# Designing a helical minibinder against a DUF4157 domain

The target surface covered by the binder spanned helices, strands and neighbouring loops, where aliphatic and aromatic side chains lay among several arginines. It belonged to a DUF4157 domain-containing protein from Actinomycetota, and the sequence used may represent a single domain.

Target sequence: MRSLTADELARYPHVPEVDRGRARVVAVPRLTPGIAGMTLGRWILLRRGHEHDGDLLGHELVHVRQWRELGPIRFLRRYLGAYVRGRVRGLRHQDAYAAIPLEQEARALSGY

The binder had 80 residues and three helices, and began as: MDELLDQLEEFLESAEPENEEDRQMFRALRRYLRAFRRRYRRGRRGRRGRREADFEFLMVMLPIMTKLIEYLERLEAEAQ

Here is the predicted structure of the unmutated complex.
């Protein structure tokens, strides 16, 4: 596991300093295909080979802020609730995932 | 939903905690998660079943994620 480097800290000025400073990156050998990153509170799990992808890291850092601001219960309710509602509406998995407002925010701020 | 559960199972399987107590905890969490996945699939039948399954999902996921976060916090403390 590691903290953000000085270059990484400077790259994401629209993510609050408190979130950038407390975030930790853990490289993992495997994640589900098609998913390169996952956020657990301040911990960012990145698939090996993607741990230096700056847009991916920026995406997960937005989630670190969202986790802090909402807390774990509200984050999970909003994230999973939106996905489930999309699936009930008949959206395919990728479309339901892309329609999650918390994902849309992370994508908009990071480009990933 | 299955992708998040797949990711958690993959992490629990691949992390390899150094001490036996944490390895036992990871095995227990994996067993618990698998049992939940069976119930979750059965519980999605009907509108009422879907709401109860979604609530149970939150109630199961929060303790698992808390245990994993606590584990990562301990690893960081030990590395310092």
């Amino acid at each position: 596991m590691r903290s953000l480097t000085a270059d990484e800290l400077a790259r994401y000025p629209h993510v609050p300093e408190v979130d950038r400073g407390r975030a930790r990156v853990v490289a993992v050998p495997r994640l589900t295909p098609g998913i390169a990153g996952m956020t657990l509170g301040r911990w960012i799990l990145l698939r090996r080979g993607h741990e230096h992808d700056g847009d991916l890291l920026g995406h997960e850092l937005v989630h670190v802020r969202q986790w802090r601001e909402l807390g774990p219960i509200r984050f999970l309710r909003r994230y999973l609730g939106a996905y489930v509602r999309g699936r009930v509406r008949g959206l395919r998995h990728q479309d339901a995932y892309a329609a999650i407002p918390l994902e849309q925010e992370a994508r908009a701020l990071s480009g990933y | 939903m299955d992708e998040l559960l797949d990711q958690l199972e993959e992490f629990l399987e691949s992390a390899e905690p150094e001490n036996e107590e944490d390895r036992q905890m990871f095995r227990a969490l994996r067993r618990y998660l698998r049992a939940f996945r069976r119930r979750y699939r059965r519980g999605r039948r009907g509108r009422r079943g879907r709401r109860e399954a979604d609530f149970e999902f939150l109630m199961v996921m929060l303790p698992i994620m808390t245990k994993l976060i606590e584990y990562l916090e301990r690893l960081e403390a030990e590395a310092q």

All structures were predictions, and every binding outcome was computed from them rather than measured. Each round altered the best design so far and was compared with it. The starting design could not be placed reliably on the target.

## The binder's first and third helices

Round 1 combined Q7E in the first helix with I69M in the third, neither position having a known target partner. The variant was predicted to bind worse and was dropped. Its placement also remained uncertain, so contacts offered no explanation.

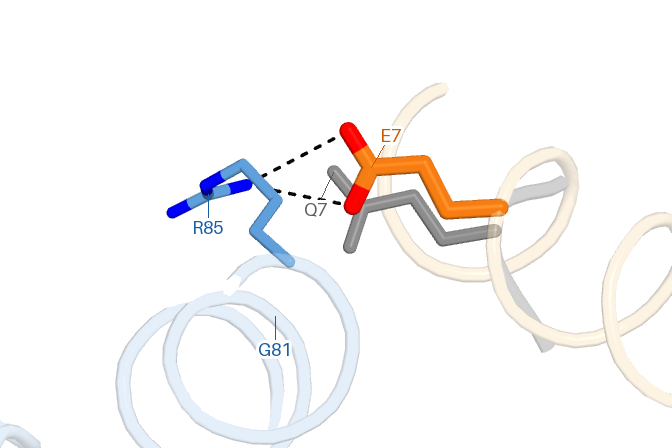
Q7E near target G81 and R85, with the old binder laid onto the new pose (old side chain gray, new one orange, target residues blue). Each close-up shows one of several predicted models, with close polar atoms joined by dashes; the description keeps to bonds found in a majority of the models.

Round 2 made M1W at the binder's amino terminus and E76S in its third helix, again without dependable contacts for the old residues. These changes were expected to hurt and were discarded. No trustworthy complex emerged to show why.

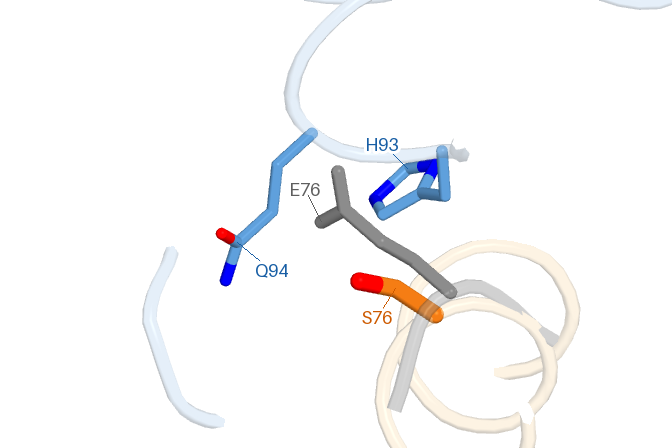
E76S near target H93 and Q94, with the old binder laid onto the new pose.

In round 3, D6G and E73Q removed acidic side chains, with no established partners, from the first and third helices. The pair was predicted to impair binding and was not kept. Glycine can destabilize a helix, but the pose stayed too uncertain to assign a cause.

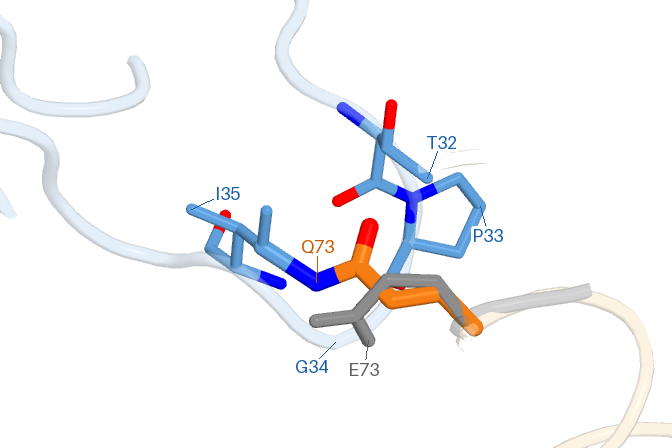
E73Q near target T32, P33, G34 and I35, with the old binder laid onto the new pose.

Round 4 tried M1L and E73M, at the terminus and in the third helix, where contacts were still undefined. This variant was predicted to bind worse, leaving the starting design in place. It too lacked a reliable orientation.

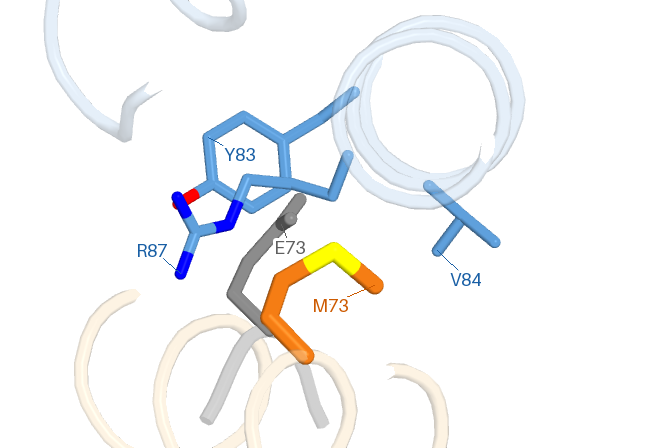
E73M near target Y83, V84 and R87, with the old binder laid onto the new pose.

Round 5 made the single change S14D, at a first-helix serine with no assignable partner. It was predicted to improve binding and was kept. The binder now had a well-defined pose, with D14 resting against target P29 and forming a salt bridge with target R30. A carboxylate could pair with that arginine as serine could not, which probably helped fix the helix beside the loop.

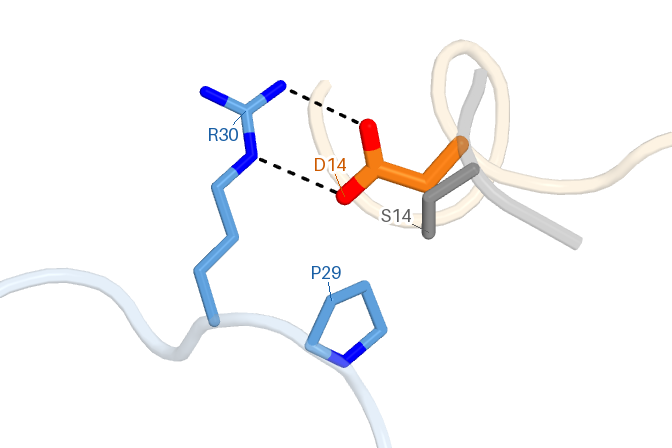
S14D beside target P29 and R30.

Round 6 paired E3R with D14E. Binder E3 had touched target T32, I35 and H93, hydrogen bonding to the histidine, while D14 had engaged target P29 and R30. The changes were expected to hurt and were rejected. The pose became unreliable again. Either the charge reversal at position 3 or the longer acid at position 14 could have been responsible.

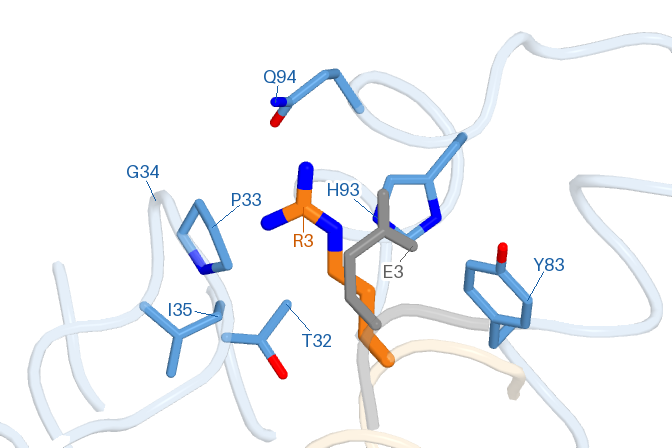
E3R among target residues including T32, I35 and H93.

## The third helix and the target's helical face

Round 7 introduced F57P and L58Q, where the binder's phenylalanine had lain against target L80 and its leucine against target R77. Binding was predicted to stay about the same, and neither change was retained. P57 only grazed target L80, Q58 still met target R77, and the first helix lost contacts with target T32, I35 and M38. Those losses did not account for the neutral result, although they suggested that this design depended little on the two large side chains.

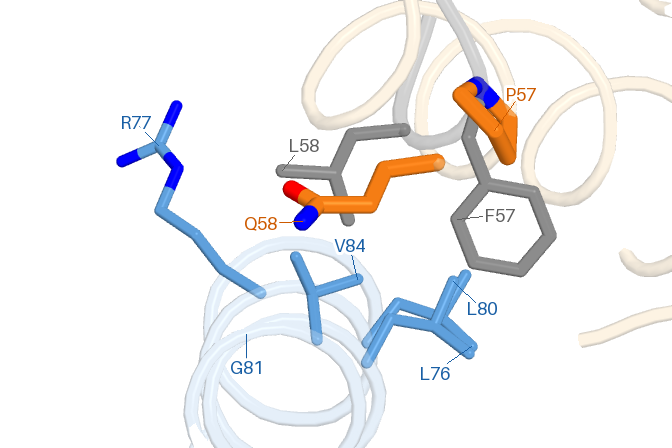
F57P and L58Q facing target L76, R77, L80, G81 and V84.

Round 8 brought D54Y and T66L into the third helix. Binder D54 had touched target V84, whereas T66 had no consistent partner. The variant was predicted to bind better, and both changes were carried forward. Y54 extended across target V84, R87 and V88, and L66 reached target P72, although binder L4 lost target M38 and binder M65 lost target W67. Larger, less polar side chains plausibly covered this hydrophobic face more fully, but their separate contributions were unknown.

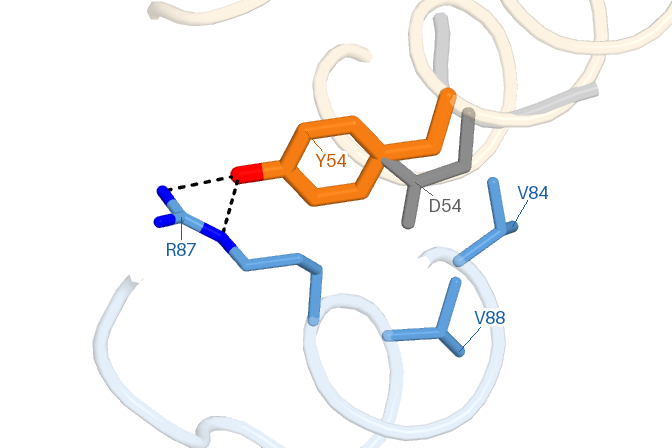
D54Y against target V84, R87 and V88, with the old binder laid onto the new pose.

In round 9, L58P was combined with M65Q. Binder L58 by then contacted target L80, and M65 sat against target L40 and L76. Together the changes were expected to help, and both were adopted. P58 touched target L80 and V84, Q65 preserved the methionine's partners, and binder F57 gained target Y83. Proline usually strains a helix, but here its compact ring may have let the helix settle closer to the target. Neither change was tested alone.

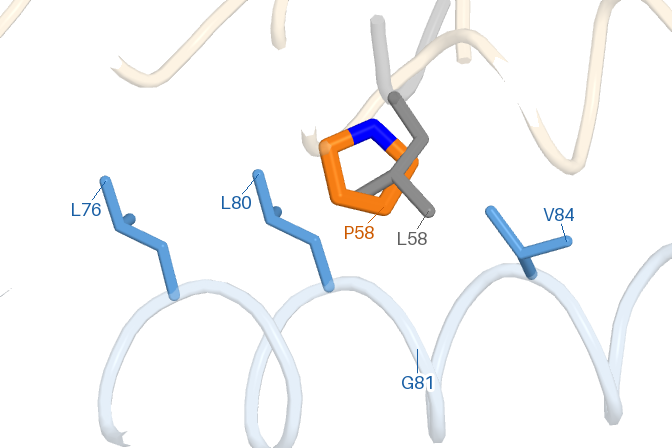
L58P facing target L76, L80, G81 and V84.

## The first helix and the far end of the third

Round 10 made F11D and L75F. Binder F11 had rested on the target strand residues V28 and L45, and binder L75 on the target's M1. The variant was predicted to bind far worse and was abandoned. It no longer held a dependable pose. Placing a charge on a nonpolar patch was a likely cause, though the bulkier residue at position 75 may have contributed.

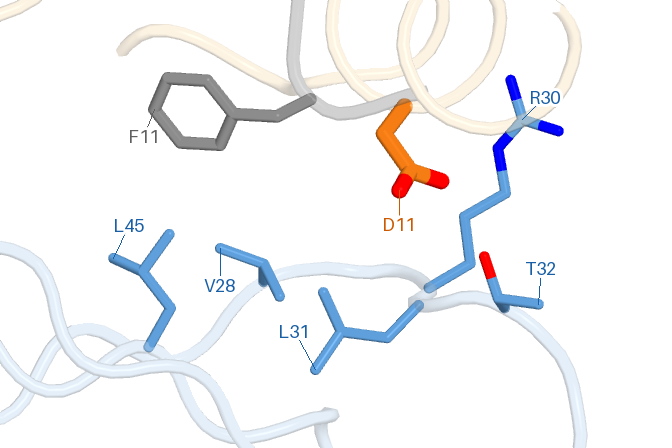
F11D near target V28, R30 and L45, with the variant laid onto the earlier design's pose.

Round 11 tested L4K with Q65F. Binder L4 had nestled against target Y83 and H93, and Q65 against target L40 and L76. The pair was predicted to impair binding severely and was not kept. K4 instead hydrogen bonded to the backbone of target G37 and formed a salt bridge with target E60, while F65 added target W67 to its partners. The binder's M1 gained contacts, but binder E3 and Q7 lost backbone hydrogen bonds with target T32. The lysine may have pulled the first helix out of position, although Q65F could not be excluded.

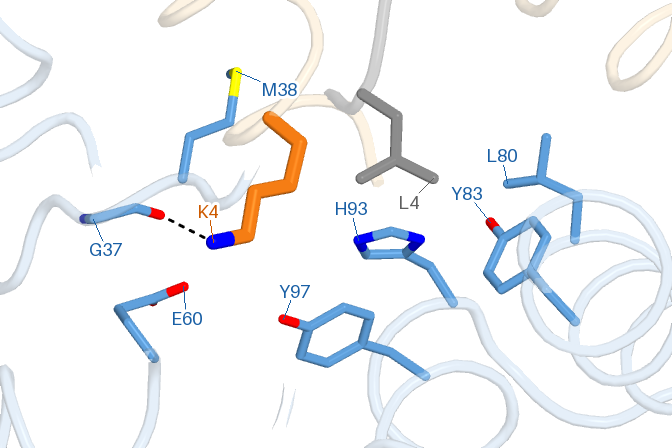
L4K among target G37, E60, Y83, H93 and their neighbours.

Round 12 coupled L4R with E76D. Binder L4 had the same aromatic neighbours, while E76 had touched target M1 and W43 and formed salt bridges with target R24 and R42. These changes were expected to hurt greatly and were discarded. R4 hydrogen bonded to target Y79 and Y97 and paired with target E103. The shorter D76 kept its other partners but lost target R24, and binder Y54 and F57 lost target V88 and Y83, respectively. As with lysine, new polar bonds at position 4 seemed a poor exchange for leucine packing, but the shortened acid could also have mattered.

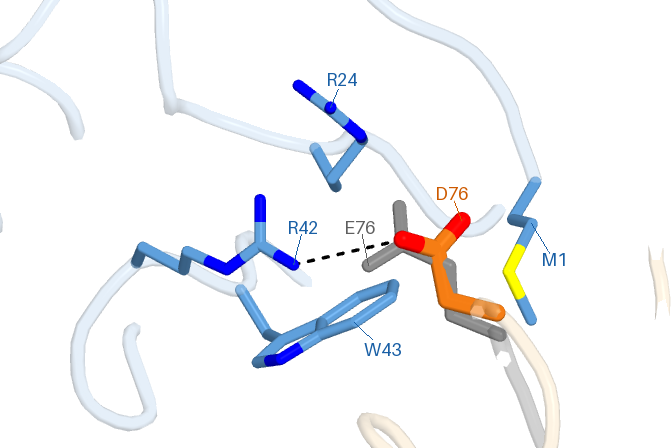
E76D beside target M1, R24, R42 and W43.

Round 13 combined Q7L and E76G. Binder Q7 had contacted target L31, I35 and M38 and made a backbone hydrogen bond with target T32, while E76 had bridged target R24 and R42. Much worse binding was predicted, and the variant was dropped. No reliable pose survived. Losing polar side chains on both helices may have loosened the binder, but the effects could not be separated.

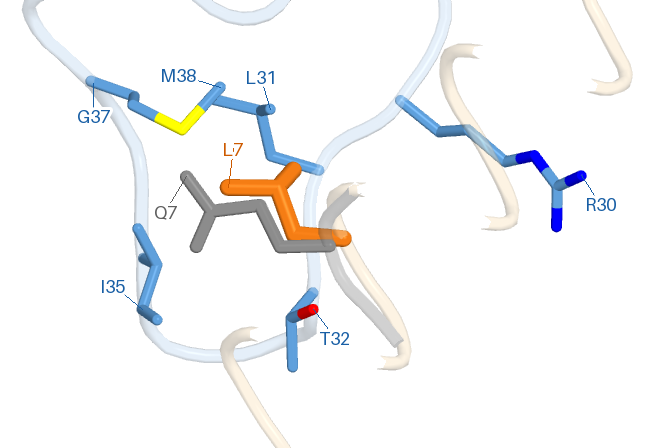
Q7L near target L31, T32, I35 and M38, with the variant laid onto the earlier design's pose.

## The edges and middle of the interface

Round 14 made E10T in the first helix and L62I in the third. Binder E10 had formed a salt bridge with target R30 and a hydrogen bond to the backbone of target T32, while L62 had touched target P72, I73 and L76. The changes were predicted to improve binding, and both were kept. T10 simply lay against target R30, and I62 retained only target L76. Binder L4 gained target Y97, but first-helix contacts with target L31, T32 and M38 were lost. The contacts did not readily explain the gain, though binder E13 and D14 may have made another acid near target R30 redundant.

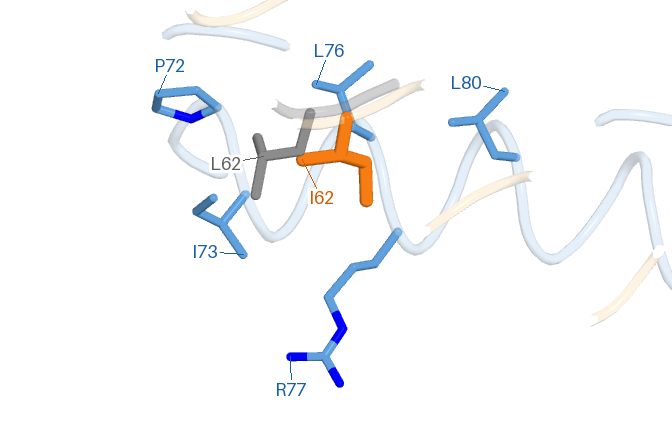
L62I facing target P72, I73, L76, R77 and L80.

Round 15 changed only E76L, at the binder glutamate that lay against target M1, R24 and W43 and paired with target R24 and R42. On its own, this was predicted to impair binding greatly, so the glutamate stayed. L76 in the binder touched only target W43, which binder E73 no longer packed against. The site appeared to need a negative charge with enough reach for both arginines, consistent with the earlier paired changes to serine, aspartate and glycine.

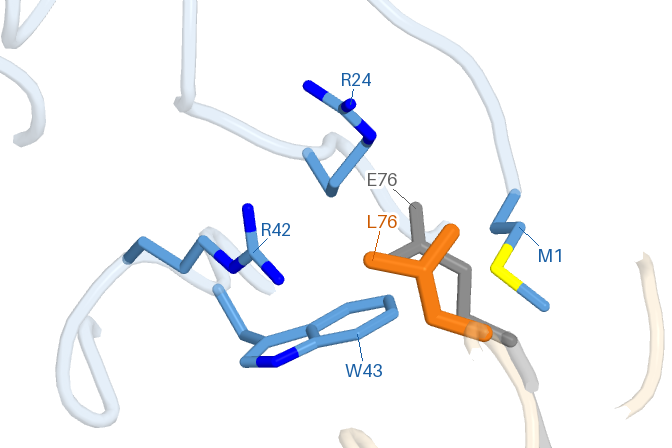
E76L beside target M1, R24, R42 and W43.

Round 16 shortened side chains through E13D and I69V. Binder E13 had formed a salt bridge with target R30, and I69 had contacted target L40 and W67. The pair was expected to make little difference and was not adopted. D13 scarcely reached target R30, V69 kept only target L40, and binder E73 lost its hydrogen bond to target W43. Binder D14 packed more closely with target R30, which may have compensated.

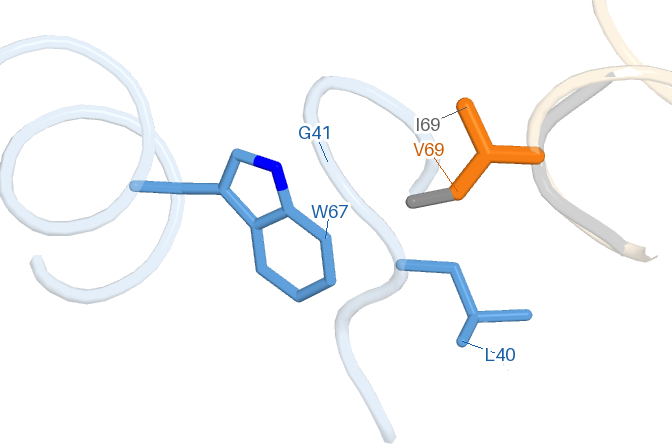
I69V near target L40, G41 and W67.

Round 17 paired F26L with I69V. Binder F26, in the second helix, had no persistent target contact, and I69 again began against target L40 and W67. Predicted binding was essentially unchanged, so the best design so far stood. L26 remained unengaged, and V69 kept the isoleucine's partners. Binder L8 gained target M38 and binder L72 gained target L40, while the hydrogen bond from binder E73 to target W43 was lost. Position 69 seemed to accept either branched side chain.

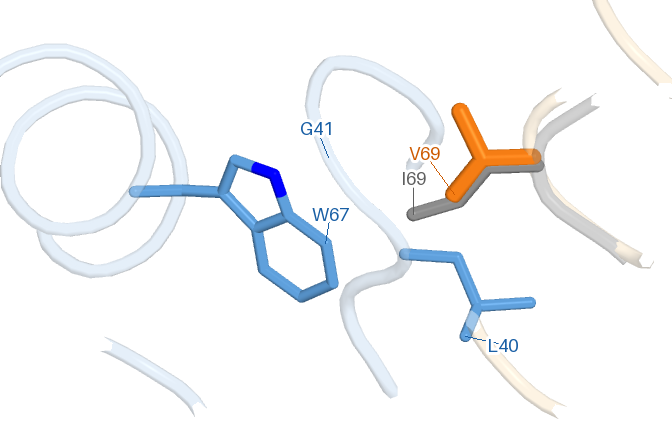
I69V beside target L40, G41 and W67.

## The whole interface

The best design overall came from round 14 and carried E10T, S14D, D54Y, L58P, L62I, M65Q and T66L. It had a confidently modelled interface and was predicted to bind far better than the start.

Final sequence: MDELLDQLETFLEDAEPENEEDRQMFRALRRYLRAFRRRYRRGRRGRRGRREAYFEFPMVMIPIQLKLIEYLERLEAEAQ

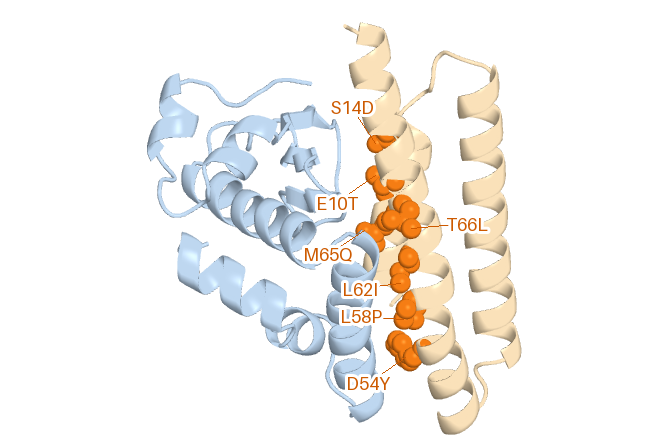
The final complex, with the target pale blue, the binder pale orange and side chains differing from the start shown as orange spheres.

The predictions favored charge pairing at the edges of the interface. The clearest evidence came from single changes: aspartate at binder position 14, beside target R30, and glutamate at position 76, reaching target R24 and R42. Binder E13 and E73 also paired with these target arginines, whereas position 10 did not need an acid.

Between them, the predictions favored mainly nonpolar packing. This meant leucine at binder position 4 against target Y83, H93 and Y97, phenylalanine at 11 on target V28 and L45, and tyrosine at 54 across target V84, R87 and V88. Along the third helix, binder P58, I62, Q65 and L66 covered target P72, L76, L80 and L40, with isoleucine or valine serving at position 69.

The predictions most clearly disfavored replacing binder E76. With less certainty, because the changes came in pairs, they also argued against a positive charge at binder position 3 or 4, an acid at 11, and loss of the glutamine at 7.